Nanobody mutations against a TIGR02444 family protein

The target is a TIGR02444 family protein from Gammaproteobacteria; the sequence may be one domain of it.

Target sequence: MTMQSTSLWDFSNQLYNREGIASVCLRLQDEYRLDVNLLLFCCWCAHFERELPEETWEKILDFSNQWKSQVIQPLREVRKWMKLESSPYSQENQFFVLRERIKMDELAAEKIHQEFIESNLQNLLETKTEFSNARANSLITKLLQTYKIEKDGEINALLETLIKAAKDSADVK

Starting nanobody, with residues numbered sequentially along the chain: QVQLVESGGGLVQPGRSLRLSCAASGYYFRSLITAWYRQAPGKQRELVASIDRDGDTDYADSVKGRFTISRDNGKNTVYLQMNSLKPEDTAVYYCNVYLQDYWGQGTQVTVSS

Structure prediction before any mutation:
């Protein structure tokens, strides 16, 4: 295929904006402690014909764990604390502006996470192909096993919904 | 390229309401963090309201309780409902999606007797 492929960031945003998907992702994150960026990455990979080498997978997970714990999660905790009505500064414009900047930085950190993932894949994902449910399920199962998350009927339904939506997202013109 | 088009501005009397729209067009709609800014003549652009991908909203003190930001993901549109308008709300209003470097021409809101 000679046409430009949708980046992981653009794919993730398209998928997240599909009806019901933000809620599915939030539940997977909050109830099952799954990293949504890694989930979306797995779905994105299902549009390509190559499998990931184990070394590449491990490198991506190592970065993801460190980046989340050292950057994303601390920014998220600050943002959440600043929303509390009990904060002595919650009614001040400077507080509002600072909190908005922190939200922007948290989002930028999520983008950096996905750009790191994609930069490690430039030579490995050469050809976009028809979306493979089997590849998506295989990668997500590997992710669940890595983080020791057991499947049940509810998580399976949530993941099936996400995978169906992911099939349609990378085919925007 | 994503394009952002603001609309819904106009001339209104104090105490009236307006609803601004920000529509995304082009390749992709992005539902990241969307914010409304405003710039009055001779003043710096100021952040007015934002809505994140989870629907959490935030407002500048000067508009809190009077303005409401909302989003219709099915229409790729973000709204700013402006109630109880005051002369100091007079400005050009711009929408922006965080991390995107796109600004439209904005929409003029004038609140005057």
């Amino acid at each position: 295929m000679t046409m430009q492929s949708t980046s992981l960031w653009d794919f993730s945003n398209q998928l997240y904006n599909r009806e019901g998907i933000a809620s599915v992702c939030l539940r997977l994150q909050d109830e099952y402690r799954l990293d949504v960026n890694l989930l979306l990455f797995c779905c994105w990979c299902a549009h390509f014909e190559r499998e990931l080498p184990e070394e590449t997978w491990e490198k991506i997970l190592d970065f993801s764990n460190q980046w989340k714990s050292q950057v994303i999660q601390p920014l998220r905790e600050v943002r959440k604390w600043m929303k509390l009505e009990s904060s002595p500064y919650s009614q001040e414009n400077q507080f509002f502006v600072l909190r908005e900047r922190i939200k922007m930085d948290e989002l930028a950190a999520e983008k950096i996470h996905q750009e790191f993932i994609e930069s490690n894949l430039q030579n490995l994902l050469e050809t976009k192909t028809e979306f493979s449910n089997a590849r998506a399920n295989s990668l997500i199962t590997k992710l669940l096993q890595t983080y020791k998350i057991e499947k049940d009927g509810e998580i399976n339904a949530l993941l099936e919904t996400l995978i169906k939506a992911a099939k349609d997202s990378a085919d925007v013109k | 390229q994503v394009q952002l088009v603001e609309s819904g501005g106009g001339l209104v009397q104090p105490g009236r309401s307006l609803r601004l729209s920000c529509a995304a067009s082009g390749y992709y709609f992005r539902s990241l963090i969307t914010a409304w800014y405003r710039q009055a003549p001779g003043k710096q652009r100021e952040l007015v309201a934002s809505i994140d991908r989870d629907g959490d909203t935030d407002y500048a003190d000067s508009v809190k309780g009077r303005f409401t930001i909302s989003r219709d993901n099915g229409k790729n549109t973000v709204y700013l409902q402006m109630n109880s308008l005051k002369p100091e709300d007079t400005a050009v209003y711009y929408c922006n999606v965080y991390l995107q470097d796109y600004w439209g021409q904005g929409t003029q809101v004038t609140v005057s007797s």

Every structure and outcome below is computed, with interfaces judged from predicted complexes; nothing here was measured.

1. The first candidate carries one mutation, Arg53Lys, in CDR2. In the starting nanobody, which serves as the working design, Arg53 packs against target Tyr16 and forms a salt bridge with target Glu110. In simulations of the complex with the target, the Arg53Lys variant is predicted to bind less favorably than the working design, which therefore stays as it is. Lys53 only grazes target Leu26 and Gln29. Elsewhere, binder Asp52 and Asp56 each gain a salt bridge with target Arg79. A plausible reading is that these gains do not repay the lost contacts with Tyr16 and Glu110, since lysine keeps the positive charge but no longer places it there.

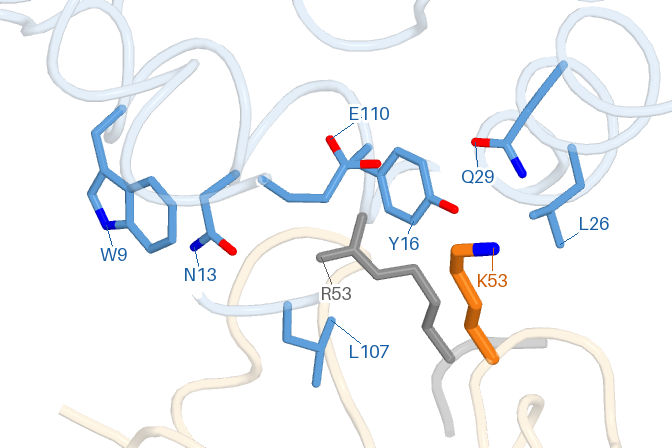
Close-up of Arg53Lys, with the old side chain gray, the new one orange and target residues blue, including Tyr16, Leu26, Gln29 and Glu110. Only one of the repeated predictions is pictured each time, with dashes for its possible hydrogen bonds; only those that persist from model to model count as bonds in the text.

2. The next candidate combines three mutations: Tyr28Phe and Arg30Gly in CDR1, and Asp56Glu in CDR2. Before the change, Tyr28 packs on target Gln14, Arg30 lightly touches target Asn13 and Asn17, and Asp56 forms a salt bridge with target Lys83. Engagement of the target by the triple variant is predicted to intensify, and it becomes the working design. Phe28 and Gly30 now make only light contact with Asn17. Glu56 packs on Lys83 and forms salt bridges with both Lys83 and Arg99, while binder Asp54 gains packing on target Leu26. The longer acidic side chain at 56 may help by reaching a second positive charge, but the three mutations were not separated.

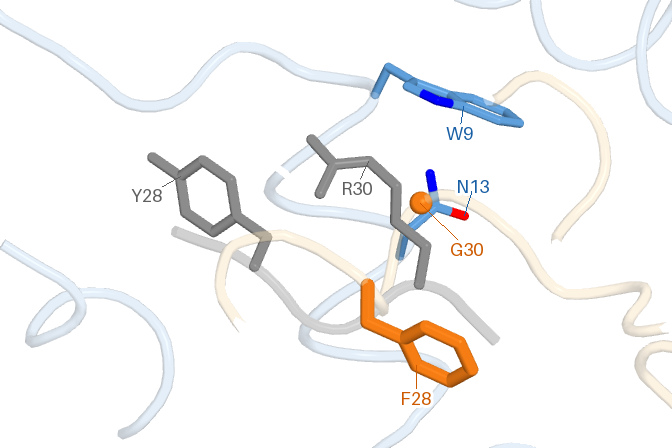
Close-up of Tyr28Phe and Arg30Gly, the old binder laid onto the new pose, with target Trp9 and Asn13.

3. This candidate brings Leu32Tyr in CDR1 with Asp58Leu and Tyr59Thr in CDR2. In the working design, Leu32 lightly touches target Asn13 and Leu107, and Tyr59 does the same to target Phe96. Asp58 does more, with salt bridges to target Lys83, Arg99 and Lys103. The variant has been scored against the working design, and its predicted binding was judged far worse, so it is set aside. The model does not settle on a reliable placement, which leaves no new contacts to interpret. Replacing Asp58 with an uncharged leucine amid three positive target residues is a likely contributor, though the other two mutations may share the blame.

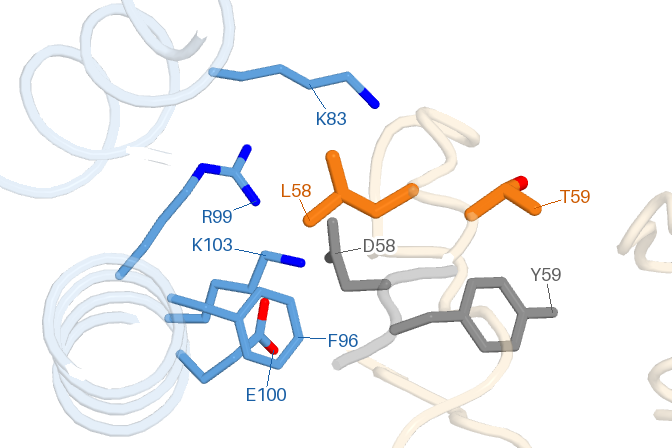
Close-up of Asp58Leu and Tyr59Thr, with target Lys83, Phe96, Arg99, Glu100 and Lys103.

4. Position 53 returns with a single mutation, Arg53Tyr. In the current working design, Arg53 packs on target Tyr16 and has no listed salt bridge. In simulations of the complex, the Arg53Tyr variant is predicted to bind less favorably than the working design, which is kept. Tyr53 still packs on Tyr16, and binder Phe28 gains packing on target Gln14. The contacts alone therefore do not explain the loss. One possibility is that a positive charge is useful here, near target Glu110, and tyrosine does not supply it.

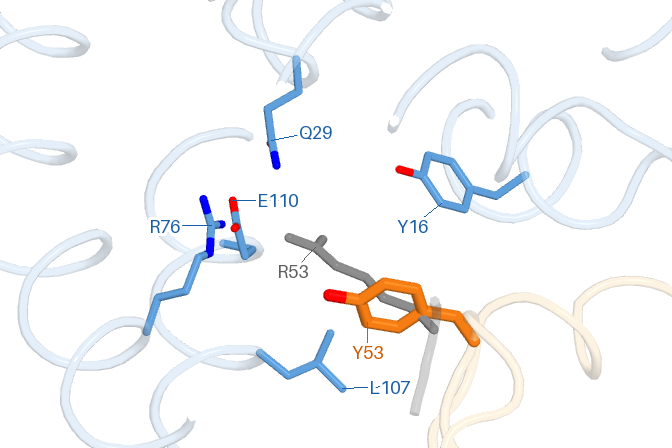
Close-up of Arg53Tyr, with target Tyr16, Gln29, Arg76, Leu107 and Glu110.

5. Three loops change at once in this candidate: Gly30Tyr in CDR1, Arg53Asp in CDR2 and Tyr98Asn in CDR3. Beforehand, Gly30 lightly touches target Asn17, Arg53 packs on target Tyr16, and Tyr98 packs on target Met104. Engagement of the target by this variant is predicted to wane severely, and the working design does not change. No dependable arrangement of the interface emerges, so the new side chains cannot be assigned contacts. The set reverses the charge at 53, adds bulk at 30 and removes an aromatic ring at 98. Any of these could hurt, and the result does not say which does.

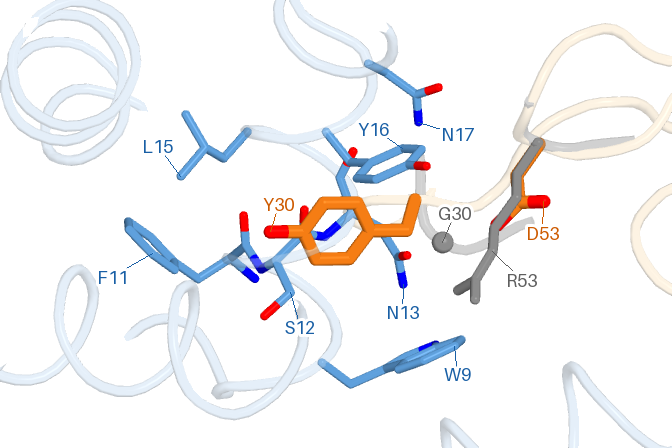
Close-up of Gly30Tyr and Arg53Asp, the variant laid onto the earlier design's pose, with target residues including Asn13, Tyr16 and Asn17.

6. The next candidate contains Phe29Val in CDR1 and Asp58Tyr and Tyr59Gln in CDR2. Phe29 lightly touches target Asn17, and Tyr59 lightly touches target Phe96. Asp58 again holds salt bridges with target Lys83, Arg99 and Lys103. The variant has been scored against the working design, and its predicted binding was judged far worse; it is not carried forward. Once more the modelled interface is too uncertain to read contacts from. Tyrosine, like the leucine tried earlier at 58, lacks the negative charge that would answer those three basic residues. That is a reasonable suspicion rather than a proof, because Asp58 was never changed alone.

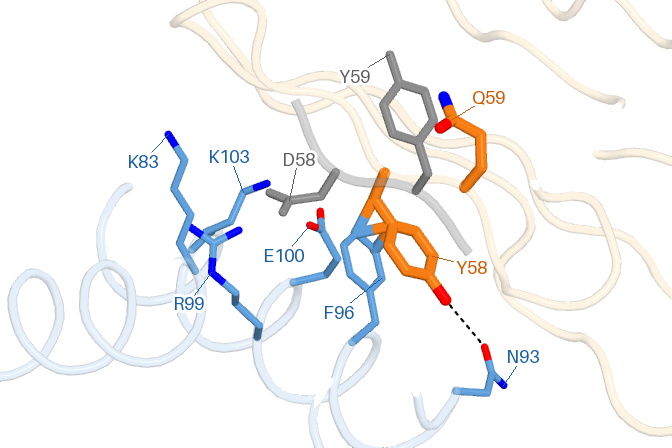
Close-up of Asp58Tyr and Tyr59Gln, with target Lys83, Asn93, Phe96, Arg99, Glu100 and Lys103.

7. This candidate pairs two CDR2 mutations, Arg53Asn and Asp54Asn, with Leu99Val in CDR3. In the working design, Arg53 packs on target Tyr16, Asp54 packs on target Leu26, and Leu99 packs on target Leu107 and Ala108. In simulations of the complex, the triple variant is predicted to bind far less favorably than the working design, which stands. Asn53 only brushes Tyr16 and Leu107. Asn54 keeps its packing on Leu26 and adds a hydrogen bond to Tyr16. Val99 packs on Ala108 and Lys111 but loses Leu107, while binder Ile33 gains packing on target Met104. The smaller, uncharged residue at 53 and the smaller side chain at 99 may both weaken the fit, though the contacts do not fully account for so large a drop.

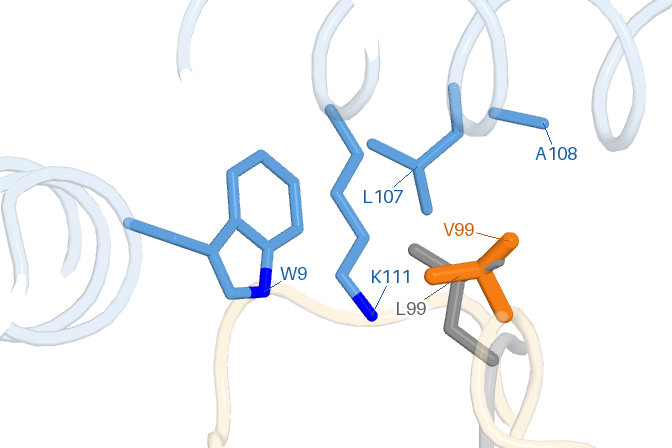
Close-up of Leu99Val, with target Trp9, Leu107, Ala108 and Lys111.

8. Here a single CDR1 mutation is made, Ser31Gly. Ser31 has no steady contact with the target in the working design. Engagement of the target by the Ser31Gly variant is predicted to intensify, and this candidate becomes the working design. Gly31 itself makes only light contact with target Asn13, Tyr16 and Leu107. The clearer gains are elsewhere in the binder: Phe28 packs on target Gln14, Leu32 on Asn13, and Leu99 on Met104. Removing a small polar side chain may let the surrounding residues sit more closely against the target.

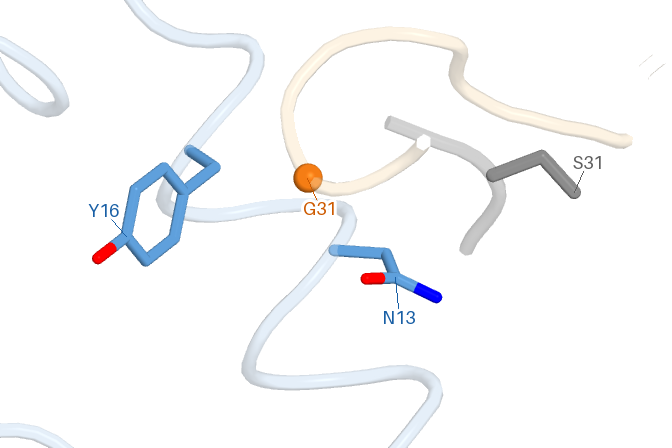
Close-up of Ser31Gly, the old binder laid onto the new pose, with target Asn13 and Tyr16.

9. Attention moves to CDR3 with Leu99Met. Leu99 now packs on target Met104, Leu107 and Ala108. The Leu99Met variant has been scored against the working design, and its predicted binding was judged worse, so leucine remains. Met99 keeps Leu107 and Ala108, loses Met104, and adds packing on target Trp9 and Lys111. Both side chains are hydrophobic, and the new one touches more residues, so the contacts do not explain the result. A longer list of neighbors is not, by itself, a better interface.

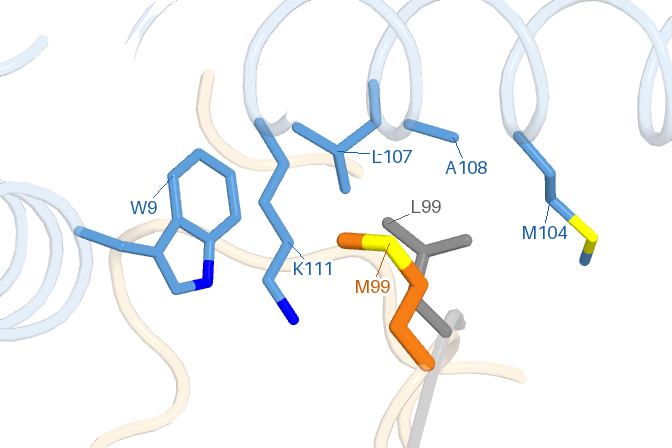
Close-up of Leu99Met, with target Trp9, Met104, Leu107, Ala108 and Lys111.

10. The next candidate carries Phe29Ile in CDR1. Phe29 makes only light contact with target Asn17. In simulations of the complex, the Phe29Ile variant is predicted to bind about as favorably as the working design, and it is not adopted. Ile29 keeps the same light contact, while binder Leu99 loses its packing on target Met104. The aromatic ring at 29 seems dispensable, plausibly because the side chain there has little to do with the target in either form.

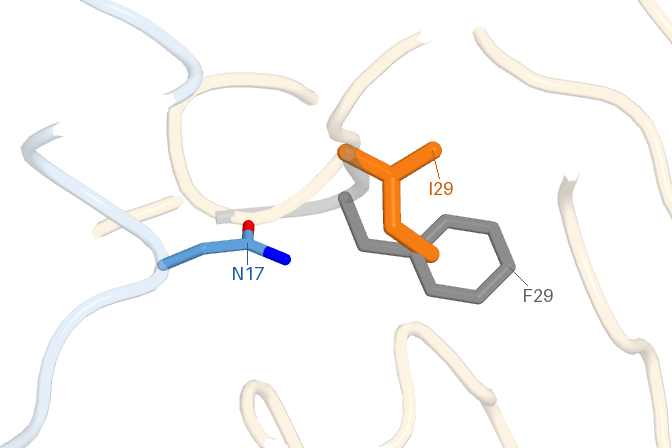
Close-up of Phe29Ile, with target Asn17.

11. Arg53Lys is now tested again, in the changed background. Arg53 packs on target Tyr16, forms a salt bridge with target Glu110, and lies close to the like-charged target Arg76. Engagement of the target by the Arg53Lys variant is predicted to persist essentially unchanged, and the working design keeps arginine. Lys53 retains the packing on Tyr16 but not the salt bridge. Losing that attraction may be offset by easing the repulsion from Arg76. In the first candidate, by contrast, lysine also lost Tyr16.

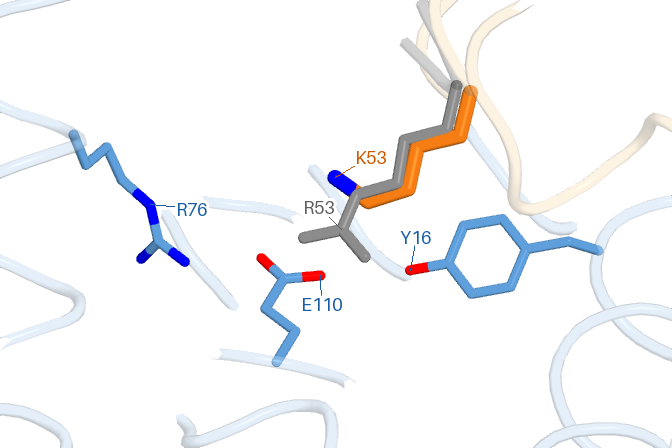
Close-up of Arg53Lys in the later background, with target Tyr16, Arg76 and Glu110.

12. This candidate has one CDR1 mutation, Phe28Pro. Phe28 packs on target Gln14, Asn17 and Val172. The Phe28Pro variant has been scored against the working design, and its predicted binding was judged equivalent; the working design is retained. Pro28 packs on Asn13, Gln14 and Asn17, giving up Val172. In the framework, the side chain of binder Asn73 gains a hydrogen bond to the backbone of target Tyr16, and binder Asn76 gains one to Asn17. These polar gains may balance the loss of the larger aromatic surface.

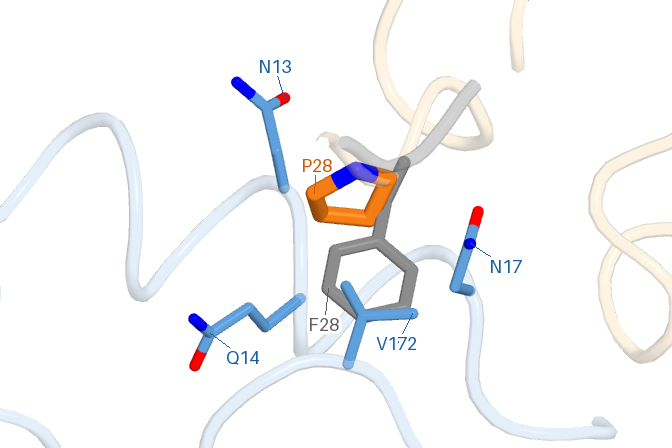
Close-up of Phe28Pro, with target Asn13, Gln14, Asn17 and Val172.

13. Phe28Pro reappears, now joined by Gly31His and Leu32Arg, all in CDR1. In the working design, Phe28 packs on target Gln14, Asn17 and Val172, Gly31 makes light contact with Asn13, Tyr16 and Leu107, and Leu32 packs on Trp9 and Asn13. In simulations of the complex, this variant is predicted to bind far less favorably than the working design, which is kept. Pro28 packs as it did alone. His31 packs on Trp9, Ser12, Asn13 and Tyr16, and Arg32 packs on Trp9 and Asn13 with a hydrogen bond to Asn13. Yet binder Arg53 loses Tyr16, and Asp54 loses Leu26. Since Phe28Pro alone was neutral, suspicion falls on the other two mutations, whose added bulk may disturb the neighboring CDR2 contacts.

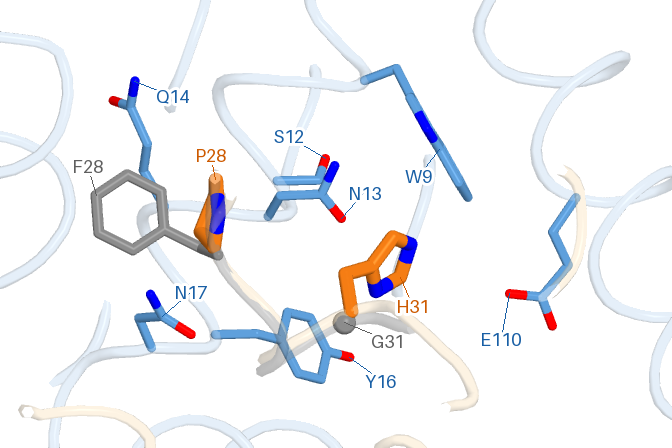
Close-up of Gly31His and Phe28Pro, with target residues including Trp9, Ser12, Asn13 and Tyr16.

14. This candidate spreads Leu32Ser, Ser50Trp and Tyr98Val across the three CDRs. Leu32 packs on target Trp9 and Asn13. Ser50 hydrogen-bonds to target Glu100 and Lys103, and Tyr98 hydrogen-bonds to Glu100 while packing on Met104. Engagement of the target by this variant is predicted to wane sharply, and the working design survives intact. The model gives no trustworthy interface to inspect. Tryptophan is far larger than serine, and valine's side chain cannot hydrogen-bond as tyrosine's can, so the polar cluster around Glu100 may be disrupted. The individual effects remain unseparated.

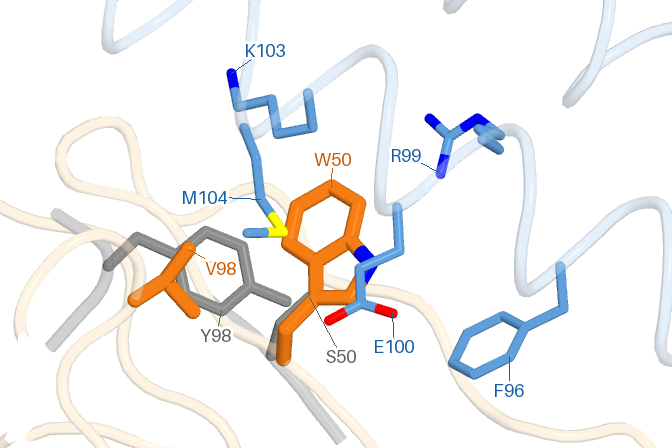
Close-up of Ser50Trp and Tyr98Val, with target Phe96, Arg99, Glu100, Lys103 and Met104.

15. Three CDR1 mutations come together here: Phe28Pro, Phe29Ile and Leu32Glu. Phe28 packs on target Gln14, Asn17 and Val172, Phe29 lightly touches Asn17, and Leu32 packs on Trp9 and Asn13. The variant has been scored against the working design, and its predicted binding was judged better, so it becomes the working design. Pro28 makes a backbone hydrogen bond to Asn13 and packs on Asn13 and Gln14, while Ile29 still only touches Asn17. Glu32 hydrogen-bonds to Trp9 and Asn13 and packs on Asn13. Binder Tyr27 also gains hydrogen bonds to Trp9 and Asn13, and Arg53 gains packing on Leu107. Because the first two mutations were each neutral alone, Glu32 probably matters, perhaps by suiting this polar patch, but it may depend on its partners.

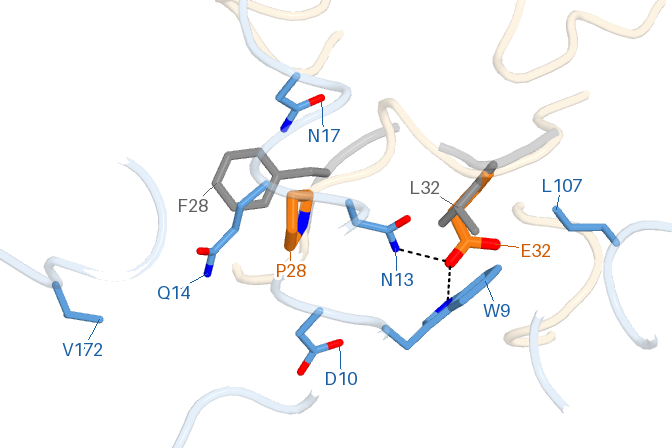
Close-up of Phe28Pro and Leu32Glu, with target residues including Trp9, Asn13, Gln14 and Asn17.

16. The mutation in this candidate is Gly30Gln in CDR1. Gly30 makes a backbone hydrogen bond to target Asn17. In simulations of the complex, the Gly30Gln variant is predicted to bind far less favorably than the working design, which is unchanged. The side chain of Gln30 hydrogen-bonds to the backbone of target Tyr16 and packs on Tyr16 and Asn17. In exchange, Pro28 loses its backbone hydrogen bond to Asn13, Glu32 its packing on Asn13, and Asp54 its packing on Leu26. The larger side chain probably makes its own contacts at the expense of its neighbors'.

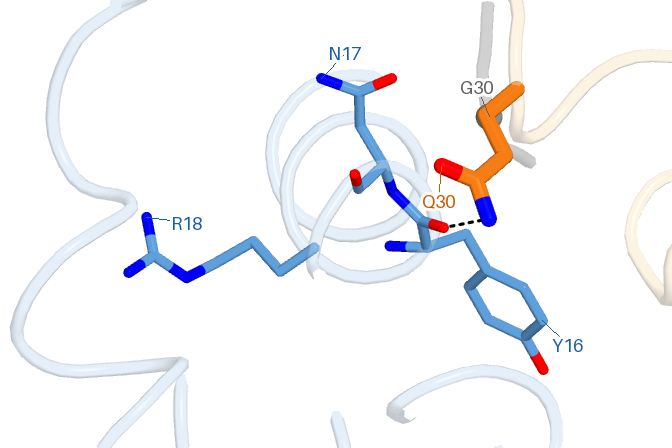
Close-up of Gly30Gln, with target Tyr16, Asn17 and Arg18.

The best design overall is the fifteenth candidate, predicted to bind far better than the starting nanobody. It differs from the start by Tyr28Pro, Phe29Ile, Arg30Gly, Ser31Gly, Leu32Glu and Asp56Glu.

Final sequence: QVQLVESGGGLVQPGRSLRLSCAASGYPIGGEITAWYRQAPGKQRELVASIDRDGETDYADSVKGRFTISRDNGKNTVYLQMNSLKPEDTAVYYCNVYLQDYWGQGTQVTVSS

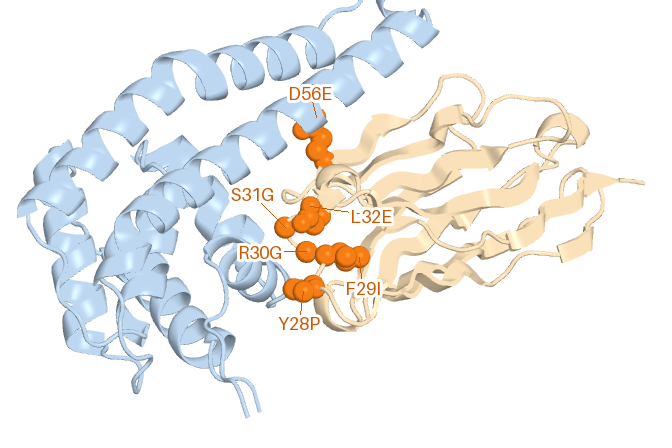
The whole final complex, target pale blue and binder pale orange, with the side chains that differ from the start as orange spheres.

What does this target want from a binder? The predictions favor acidic side chains in CDR2 facing its basic patch: Asp58 against Lys83, Arg99 and Lys103, and Glu56 against Arg79, Lys83 and Arg99. Uncharged residues at 58 appeared only in candidates predicted to fare far worse, though always with other mutations. Position 53 favors a positive side chain that also packs on Tyr16. Arginine is the safer choice, lysine matched it in one background only, and tyrosine was predicted to be worse.

In CDR1, small residues are favored at 30 and 31. Glycine at 31 improved on serine in the predictions, and glutamine at 30 was strongly unfavorable even alone. Glu32 suits the polar patch of Trp9 and Asn13 within its successful combination, whereas a hydrogen bond from Arg32 to Asn13 did not rescue its candidate. Positions 28 and 29 are more tolerant: proline and isoleucine matched phenylalanine there.

In CDR3, leucine at 99 is favored against Leu107 and Ala108, with methionine predicted to be worse. Tyr98 and Ser50 are best kept for their contacts with Glu100, although their replacements were tested only in groups. The main things to avoid, as the predictions have it, are losing negative charge at 58, losing positive charge at 53, and adding bulk at 30 or, more tentatively, at 31.